# Substitutions in an antibody Fv against a Sutterellaceae regulator

The target, a helix-turn-helix transcriptional regulator from Sutterellaceae: MKSEAKFLTRKEVAERLRVSKSTVERMEAAGDIIGIVGFGNKKLYLEADVEKLLDNMCEQIHNRKKAVARLNTI

The starting antibody Fv: VH: QVQLVQSGAEVKKPGASVKVSCKAFGYNFLENNIHWVRQAPGQGLEWVGWINPGKGETNYAQKFQGRVTMTRDTSISTAYMELSRLRSDDTAVYYCARTVYPTGIPFIWGQGTMVTVSS VL: DIQMTQSPSSVSASVGDRVTIACRASESVFAFINWYQQRPGKAPQLLIYAEDTLASGVPSRFSGSGSGTDFTLTINSLQPEDFATYYCQQDMFHFITFGGGTKLEIK

Predicted structure:
Amino acid sequence: MKSEAKFLTRKEVAERLRVSKSTVERMEAAGDIIGIVGFGNKKLYLEADVEKLLDNMCEQIHNRKKAVARLNTI
Amino acid sequence: QVQLVQSGAEVKKPGASVKVSCKAFGYNFLENNIHWVRQAPGQGLEWVGWINPGKGETNYAQKFQGRVTMTRDTSISTAYMELSRLRSDDTAVYYCARTVYPTGIPFIWGQGTMVTVSS
Amino acid sequence: DIQMTQSPSSVSASVGDRVTIACRASESVFAFINWYQQRPGKAPQLLIYAEDTLASGVPSRFSGSGSGTDFTLTINSLQPEDFATYYCQQDMFHFITFGGGTKLEIK
């Protein structure tokens, strides 16, 4: 039987994303990721959710490069 | 043609509030976020926040939390930014800007609204 | 908060020069980096988005590059209309931060 659940600490999320812990906190407050309080009152995050976030970011960058943008004209 | 037209210049005393409007033309107002960005005289650009005009969801820069309120009136395709408890260092040109397609980068800018705060 | 640090704050250059402007993010912003040009008395205009993609109508003498935290804007043969202030800007995770700006002046 294979375990599907793997959890990351806030520090590990920050390292994976190459951002600060305070940025992870702001992302959670904005609903971009969901944290769960684990044993010892540590906040934990599903690795699968972090991987999905990264996939969505890559997709956003790709879609932006396809978008047509123009100089602002007033 | 897509265009954002802002309300006129304002002169305010410290402690007052100001409400700047931004009327959208030439596109479906609900499709794109509206950002607010200010620029003090001789200074750089400073992001204030954005509003999603569909659901009215807002996101403010930490510096402005508790002093700024962004609203909209979808019936007249107009976004608003209200800044309270004004200080002299709030003197700036305030811009609204619509995003590129559904993504969140400022692209089409209004002409700017000068807000002067002086005693 | 993700801070964007631009350098230099100003640069003097002549028509025809190659100019490079740097922008450093305090945290990784991947390719969520944009560049704006602002002429005196005018609203900013989008120049480059998604790190290296020119906005429609922007001359090919402009280019952008980067590595997740360190980004550059290059102008490869400065023209008279390019004398302006340039801003980098990140837009990762619903939050926007501008760099402090780089004023490009005629030498």

The site spans target Leu17 to Met27 and a helix bearing Met57, Ile61, Arg64 and Lys65, with the loop that follows. The light chain supplies most contacts. Numbering is sequential along each chain.

All structures and binding effects here are computed, not measured. Each variant is built on and compared with the reference, the best design so far.

## Light-chain Glu27 to Thr

Can threonine replace this CDR-L1 glutamate?

Predicted affinity decreases. Glu27 rests against target Val19 and hydrogen-bonds to Ser20 and Thr23, whereas the variant cannot be reliably placed. Threonine probably lacks the necessary reach and charge.

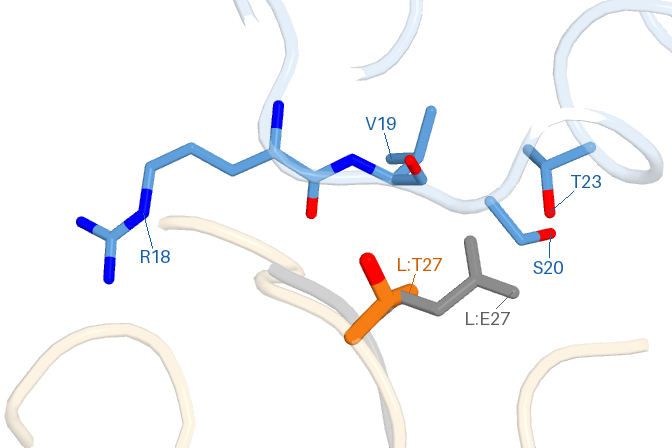
Light-chain Glu27 (gray) to Thr (orange), overlaid on the earlier pose, with target Val19, Ser20 and Thr23 in blue. Here and below, any dashes link polar atoms that lie close in one sampled model; some don't hold up in repeat predictions, and the text doesn't count them.

## Light-chain Phe93 to Leu

What does a smaller hydrophobe do in CDR-L3?

It scores above the reference and is carried forward. Leucine keeps phenylalanine's contact with target Met27 but loses Met57, and light-chain His94 stops hydrogen-bonding to target Asp32. These losses do not explain the gain.

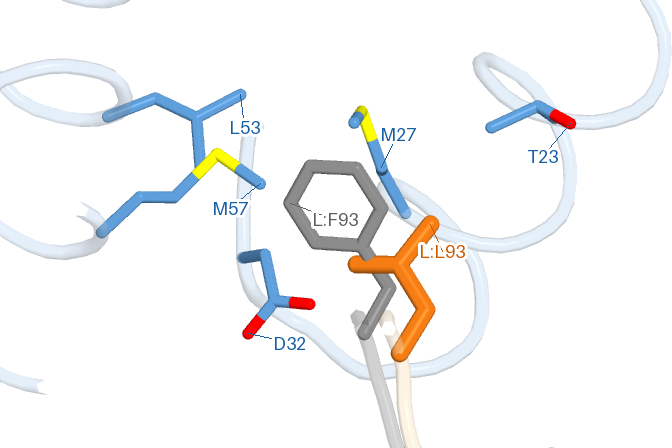
Light-chain Phe93 to Leu near target Met27, Asp32 and Met57.

## Light-chain Glu27 to Met, Tyr49 to Asp and Leu93 to Val

How do these loop and framework substitutions fare?

Predicted binding is weaker, with no dependable pose. Previously, Tyr49 touched target Val68 and Leu93 touched target Met27. Losing Glu27's hydrogen bonds is a plausible cause, though it is not isolated.

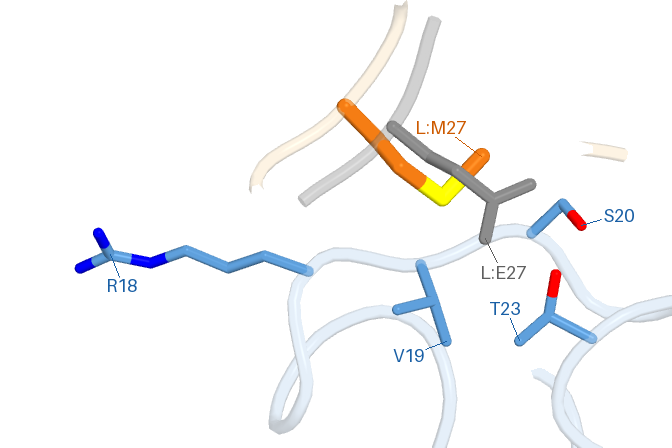
Light-chain Glu27 to Met near target Ser20 and Thr23.

## Heavy-chain Phe107 to Trp; light-chain Ala31 to Lys and His94 to Asp

What follows from a larger ring and new charges?

Predicted affinity increases greatly, making this the reference. Trp107 and Lys31 keep their predecessors' contacts with target Leu71 and Ile61, respectively. Position 94 now grazes target Arg26 instead of Ala30, and light-chain Leu93 gains target Thr23. Better packing or charge pairing may contribute, but no single substitution can be credited.

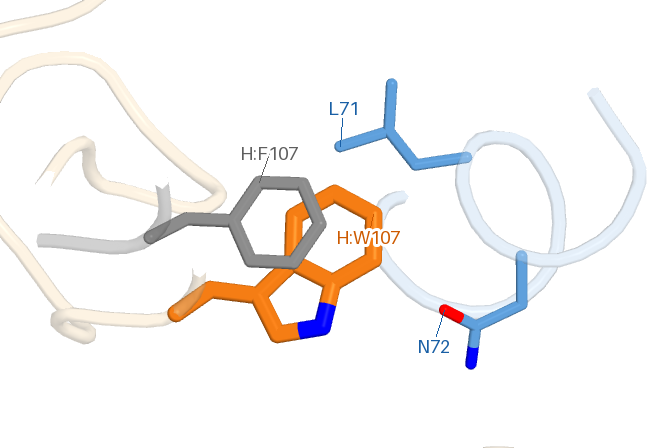
Heavy-chain Phe107 to Trp beside target Leu71 and Asn72.

## Heavy-chain Gly104 to Lys; light-chain Ser28 to Gln and Lys31 to Gln

Do these polar residues suit CDR-H3 and CDR-L1?

Together they are expected to help, and all are kept. Gln28 retains serine's backbone hydrogen bond with target Arg18 and adds one to Leu17's backbone, perhaps through longer reach. Gln31 stays against target Ile61, while Lys104 brushes Arg64 where glycine had no stable contact. Heavy-chain Pro102 also gains target Arg64 and Ala67 as other contacts lapse, so the cause is uncertain.

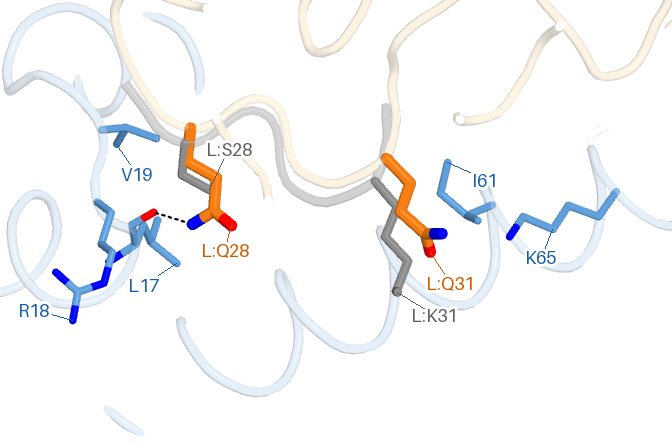
Light-chain Ser28 to Gln and Lys31 to Gln with target Leu17, Arg18 and Ile61.

## Heavy-chain Tyr27 to Gln and Asn28 to Ser; light-chain Phe32 to Glu

What happens when both CDR1 loops become more polar?

The variant scores far below the reference. Phe32 lies against target Met57, Gln60, Ile61 and Arg64; glutamate keeps Ile61 and forms a salt bridge with Arg64. The pose shifts, and light-chain Asp91 loses its own bridge to that arginine. Neither heavy-chain position makes steady contact, suggesting that the lost Phe32 ring matters most.

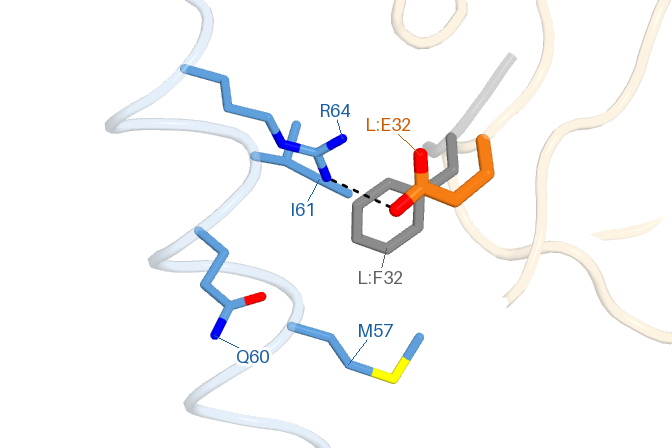
Light-chain Phe32 to Glu among target Met57, Gln60, Ile61 and Arg64.

## Light-chain Asp52 to Phe

Can a ring replace this CDR-L2 acid?

Predicted binding is much weaker. The salt bridge to target Lys65 becomes simple packing, apparently a poor exchange for charge pairing.

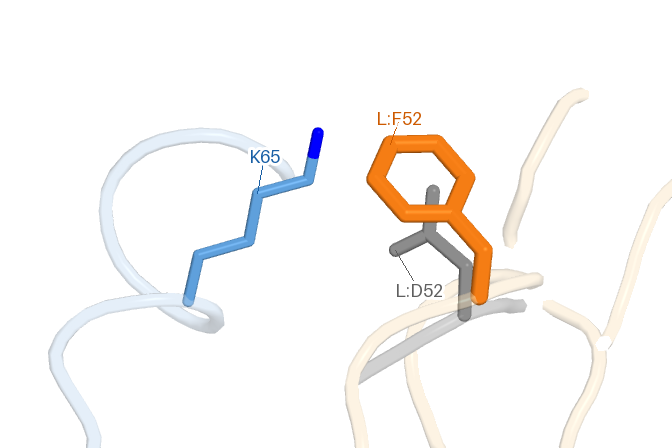
Light-chain Asp52 to Phe beside target Lys65.

## Heavy-chain Glu57 to Asp; light-chain Met92 to Leu and Phe95 to Gln

How do these CDR-H2 and CDR-L3 substitutions compare?

The variant scores about level, and the reference stands. Leu92 meets target Met27, whereas methionine only skimmed Val19 and Thr23. Gln95 gives up most of the packing on target Arg26, and heavy-chain position 57 stays off the interface.

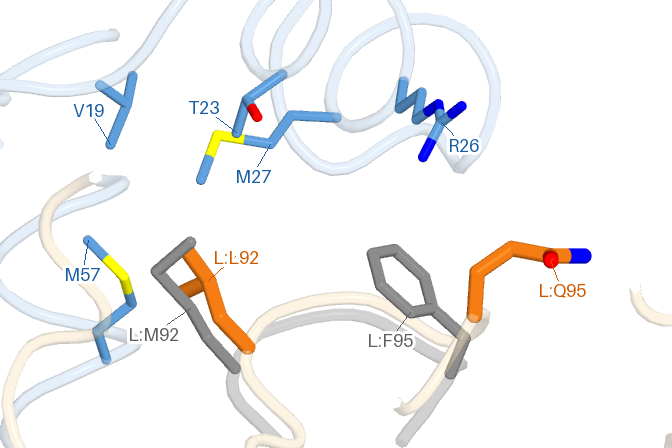
Light-chain Met92 to Leu and Phe95 to Gln near target Arg26 and Met27.

## Heavy-chain Asn33 to Tyr and Trp107 to Gln; light-chain Gln28 to Ser

What if serine returns alongside two heavy-chain substitutions?

The combination is expected to hurt. Ser28 loses the hydrogen bond to target Leu17, and position 107, by now resting on target Ala69, is left grazing Asn72. Either loss could matter; position 33 has no lasting contact before or after.

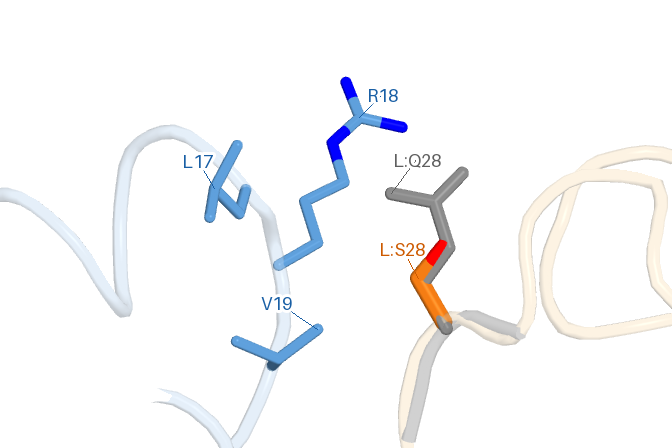
Light-chain Gln28 to Ser beside target Leu17 and Arg18.

## Heavy-chain Lys55 to Ser; light-chain Met92 to Leu and Phe95 to Gln

Does another CDR-H2 partner alter this pair's effect?

Predicted affinity is essentially unchanged, and nothing is kept. Leu92 again reaches target Met27 while Gln95 lets go of Arg26, possibly offsetting it. Position 55 remains outside the interface.

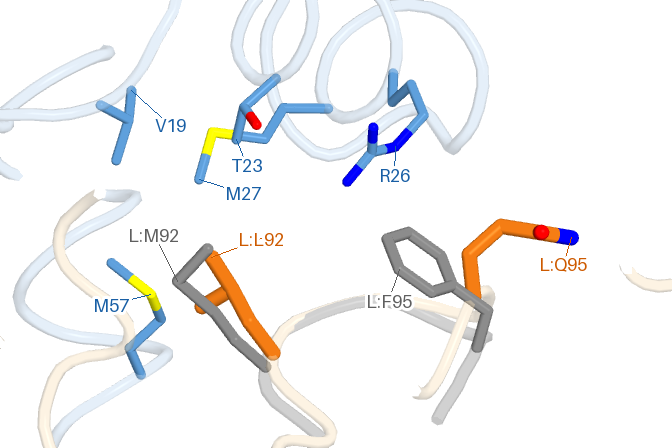
Light-chain Met92 to Leu and Phe95 to Gln with target Thr23, Arg26 and Met27.

## Light-chain Phe95 to Leu

Does this CDR-L3 position need a ring?

Predicted binding is about the same, so the reference stays. Leucine also lies against target Arg26, suggesting that aromaticity is dispensable, although light-chain Leu93 loses target Thr23.

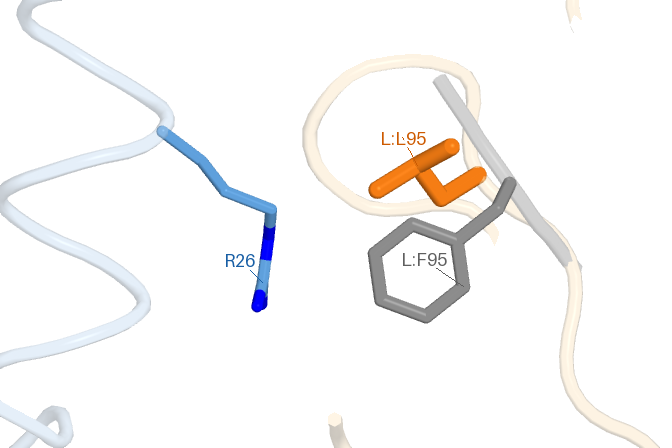
Light-chain Phe95 to Leu beside target Arg26.

## Light-chain Gln28 to Ile

How does a branched hydrophobe fare in CDR-L1?

Predicted affinity decreases sharply. Isoleucine still touches target Arg18 but loses the hydrogen bonds to the Leu17 and Arg18 backbones. Even serine keeps the latter, so branching may disturb the backbone pairing.

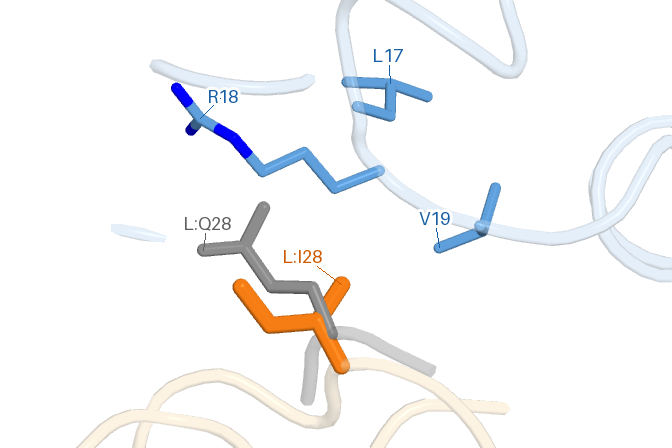
Light-chain Gln28 to Ile near target Leu17 and Arg18.

## Heavy-chain Tyr27 to Phe and Pro102 to Leu; light-chain Phe95 to Thr

What comes of changing these three loops together?

The variant scores below the reference. Leu102 loses proline's packing on target Arg64 and Ala67, Thr95 only grazes Arg26, and heavy-chain position 27 stays clear. Since position 95 tolerates other substitutions, losing proline is the likelier cause.

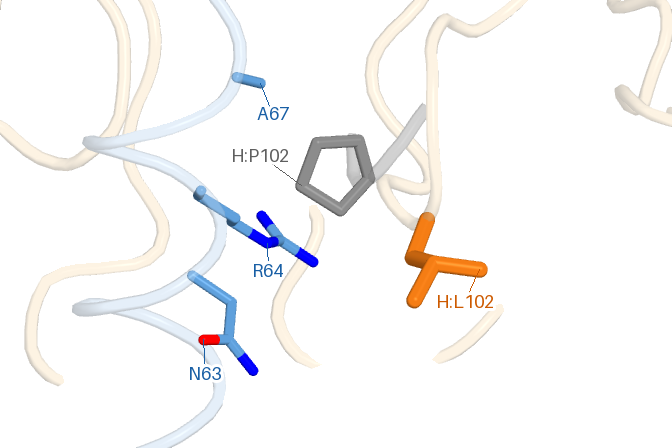
Heavy-chain Pro102 to Leu near target Arg64 and Ala67.

## Heavy-chain Tyr27 to Phe; light-chain Asp91 to Ser and Phe95 to Tyr

Is this set, which adds hydroxyls to CDR-L3, expected to help?

It is expected to hurt considerably. Ser91 hydrogen-bonds to target Arg64 in place of aspartate's salt bridge. Tyr95 keeps target Arg26 and Phe27 stays clear, so the missing charge is the main suspect, though light-chain Leu93 also loses Arg26.

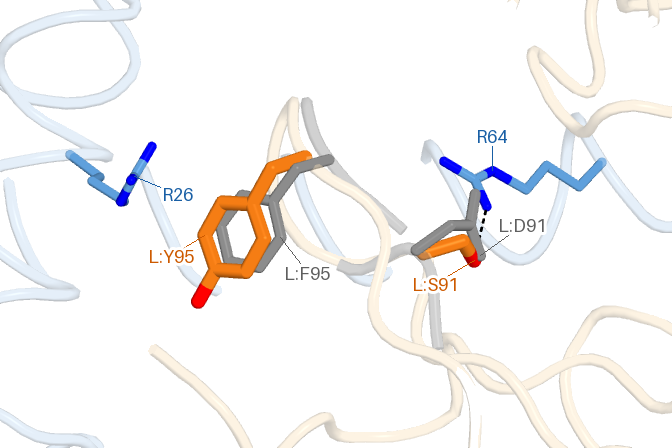
Light-chain Asp91 to Ser and Phe95 to Tyr with target Arg26 and Arg64.

## Heavy-chain Gly26 to Asp and Thr103 to Ser; light-chain Glu27 to Ile

Where does this combination score?

It falls far below the reference, with no trustworthy pose. In the reference, Gly26 makes no steady contact and Thr103 touches target Arg64. Isoleucine cannot supply Glu27's side-chain hydrogen bonds, a likely factor given the other substitutions there.

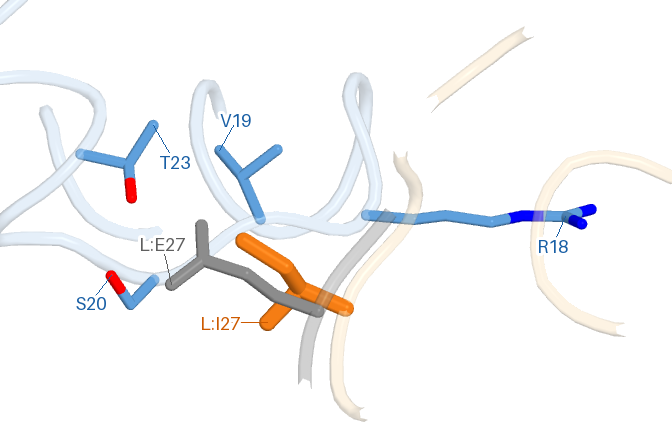
Light-chain Glu27 to Ile near target Ser20 and Thr23.

## Heavy-chain Thr103 to Lys; light-chain Phe32 to Leu and Asp91 to Arg

What do added positive charges and a smaller hydrophobe do?

Predicted binding is far weaker, and the pose is uncertain. All the original residues contact target Arg64, so charge repulsion, a broken salt bridge and reduced packing could each contribute.

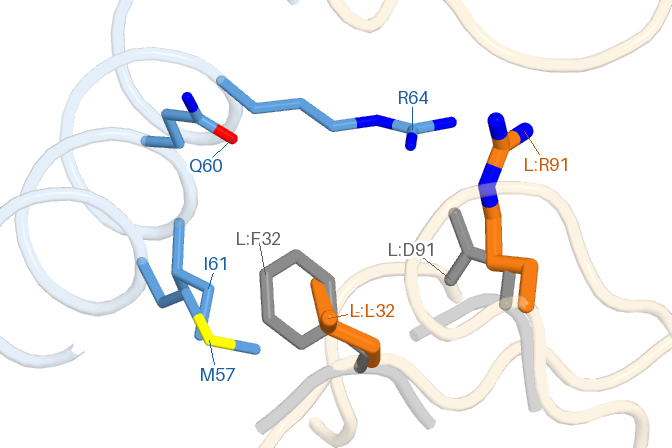
Light-chain Phe32 to Leu and Asp91 to Arg near target Met57, Ile61 and Arg64.

## Light-chain Ala50 to Leu

Does more bulk suit CDR-L2?

Predicted affinity decreases. Leucine keeps alanine's contact with target Lys65, adds a backbone hydrogen bond to it and reaches Arg64. However, heavy-chain Thr103 loses Arg64, and light-chain Phe32 loses both it and Gln60, suggesting crowding.

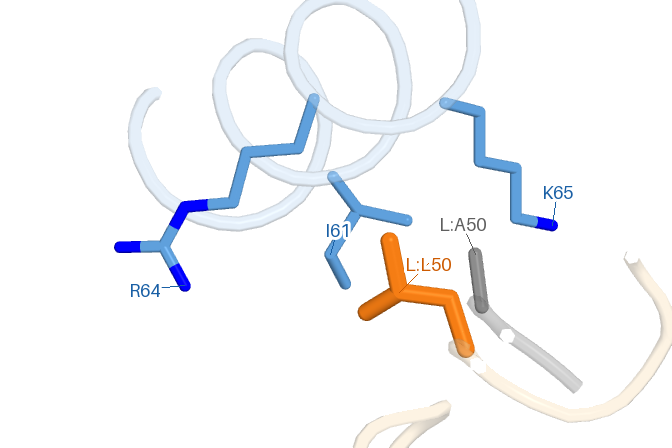
Light-chain Ala50 to Leu beside target Arg64 and Lys65.

## What this target wants from a binder

The best design overall: VH: QVQLVQSGAEVKKPGASVKVSCKAFGYNFLENNIHWVRQAPGQGLEWVGWINPGKGETNYAQKFQGRVTMTRDTSISTAYMELSRLRSDDTAVYYCARTVYPTKIPWIWGQGTMVTVSS VL: DIQMTQSPSSVSASVGDRVTIACRASEQVFQFINWYQQRPGKAPQLLIYAEDTLASGVPSRFSGSGSGTDFTLTINSLQPEDFATYYCQQDMLDFITFGGGTKLEIK

It carries heavy-chain Gly104 to Lys and Phe107 to Trp, with light-chain Ser28 to Gln, Ala31 to Gln, Phe93 to Leu and His94 to Asp. It scores far above the start, with a confidently modelled interface.

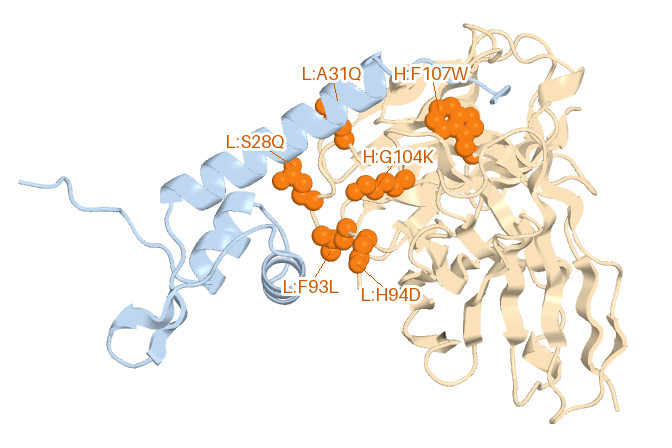
The final complex, with the target pale blue, the binder pale orange and substituted side chains as orange spheres.

The predictions favor light-chain acids: Glu27 for hydrogen bonds to target Ser20 and Thr23, Asp52 opposite target Lys65, and Asp91 opposite target Arg64. They also favor light-chain Gln28 for backbone hydrogen bonding, aromatic Phe32 against the helix, a small Ala50 and leucine at 93. Heavy-chain Pro102 and Trp107 appear useful for packing, though, like Phe32, they are tested only in combinations. Light-chain position 95 is more permissive.

The predictions argue against removing those acids, placing isoleucine at light-chain 28 or crowding target Arg64, even when a substitution adds contacts of its own.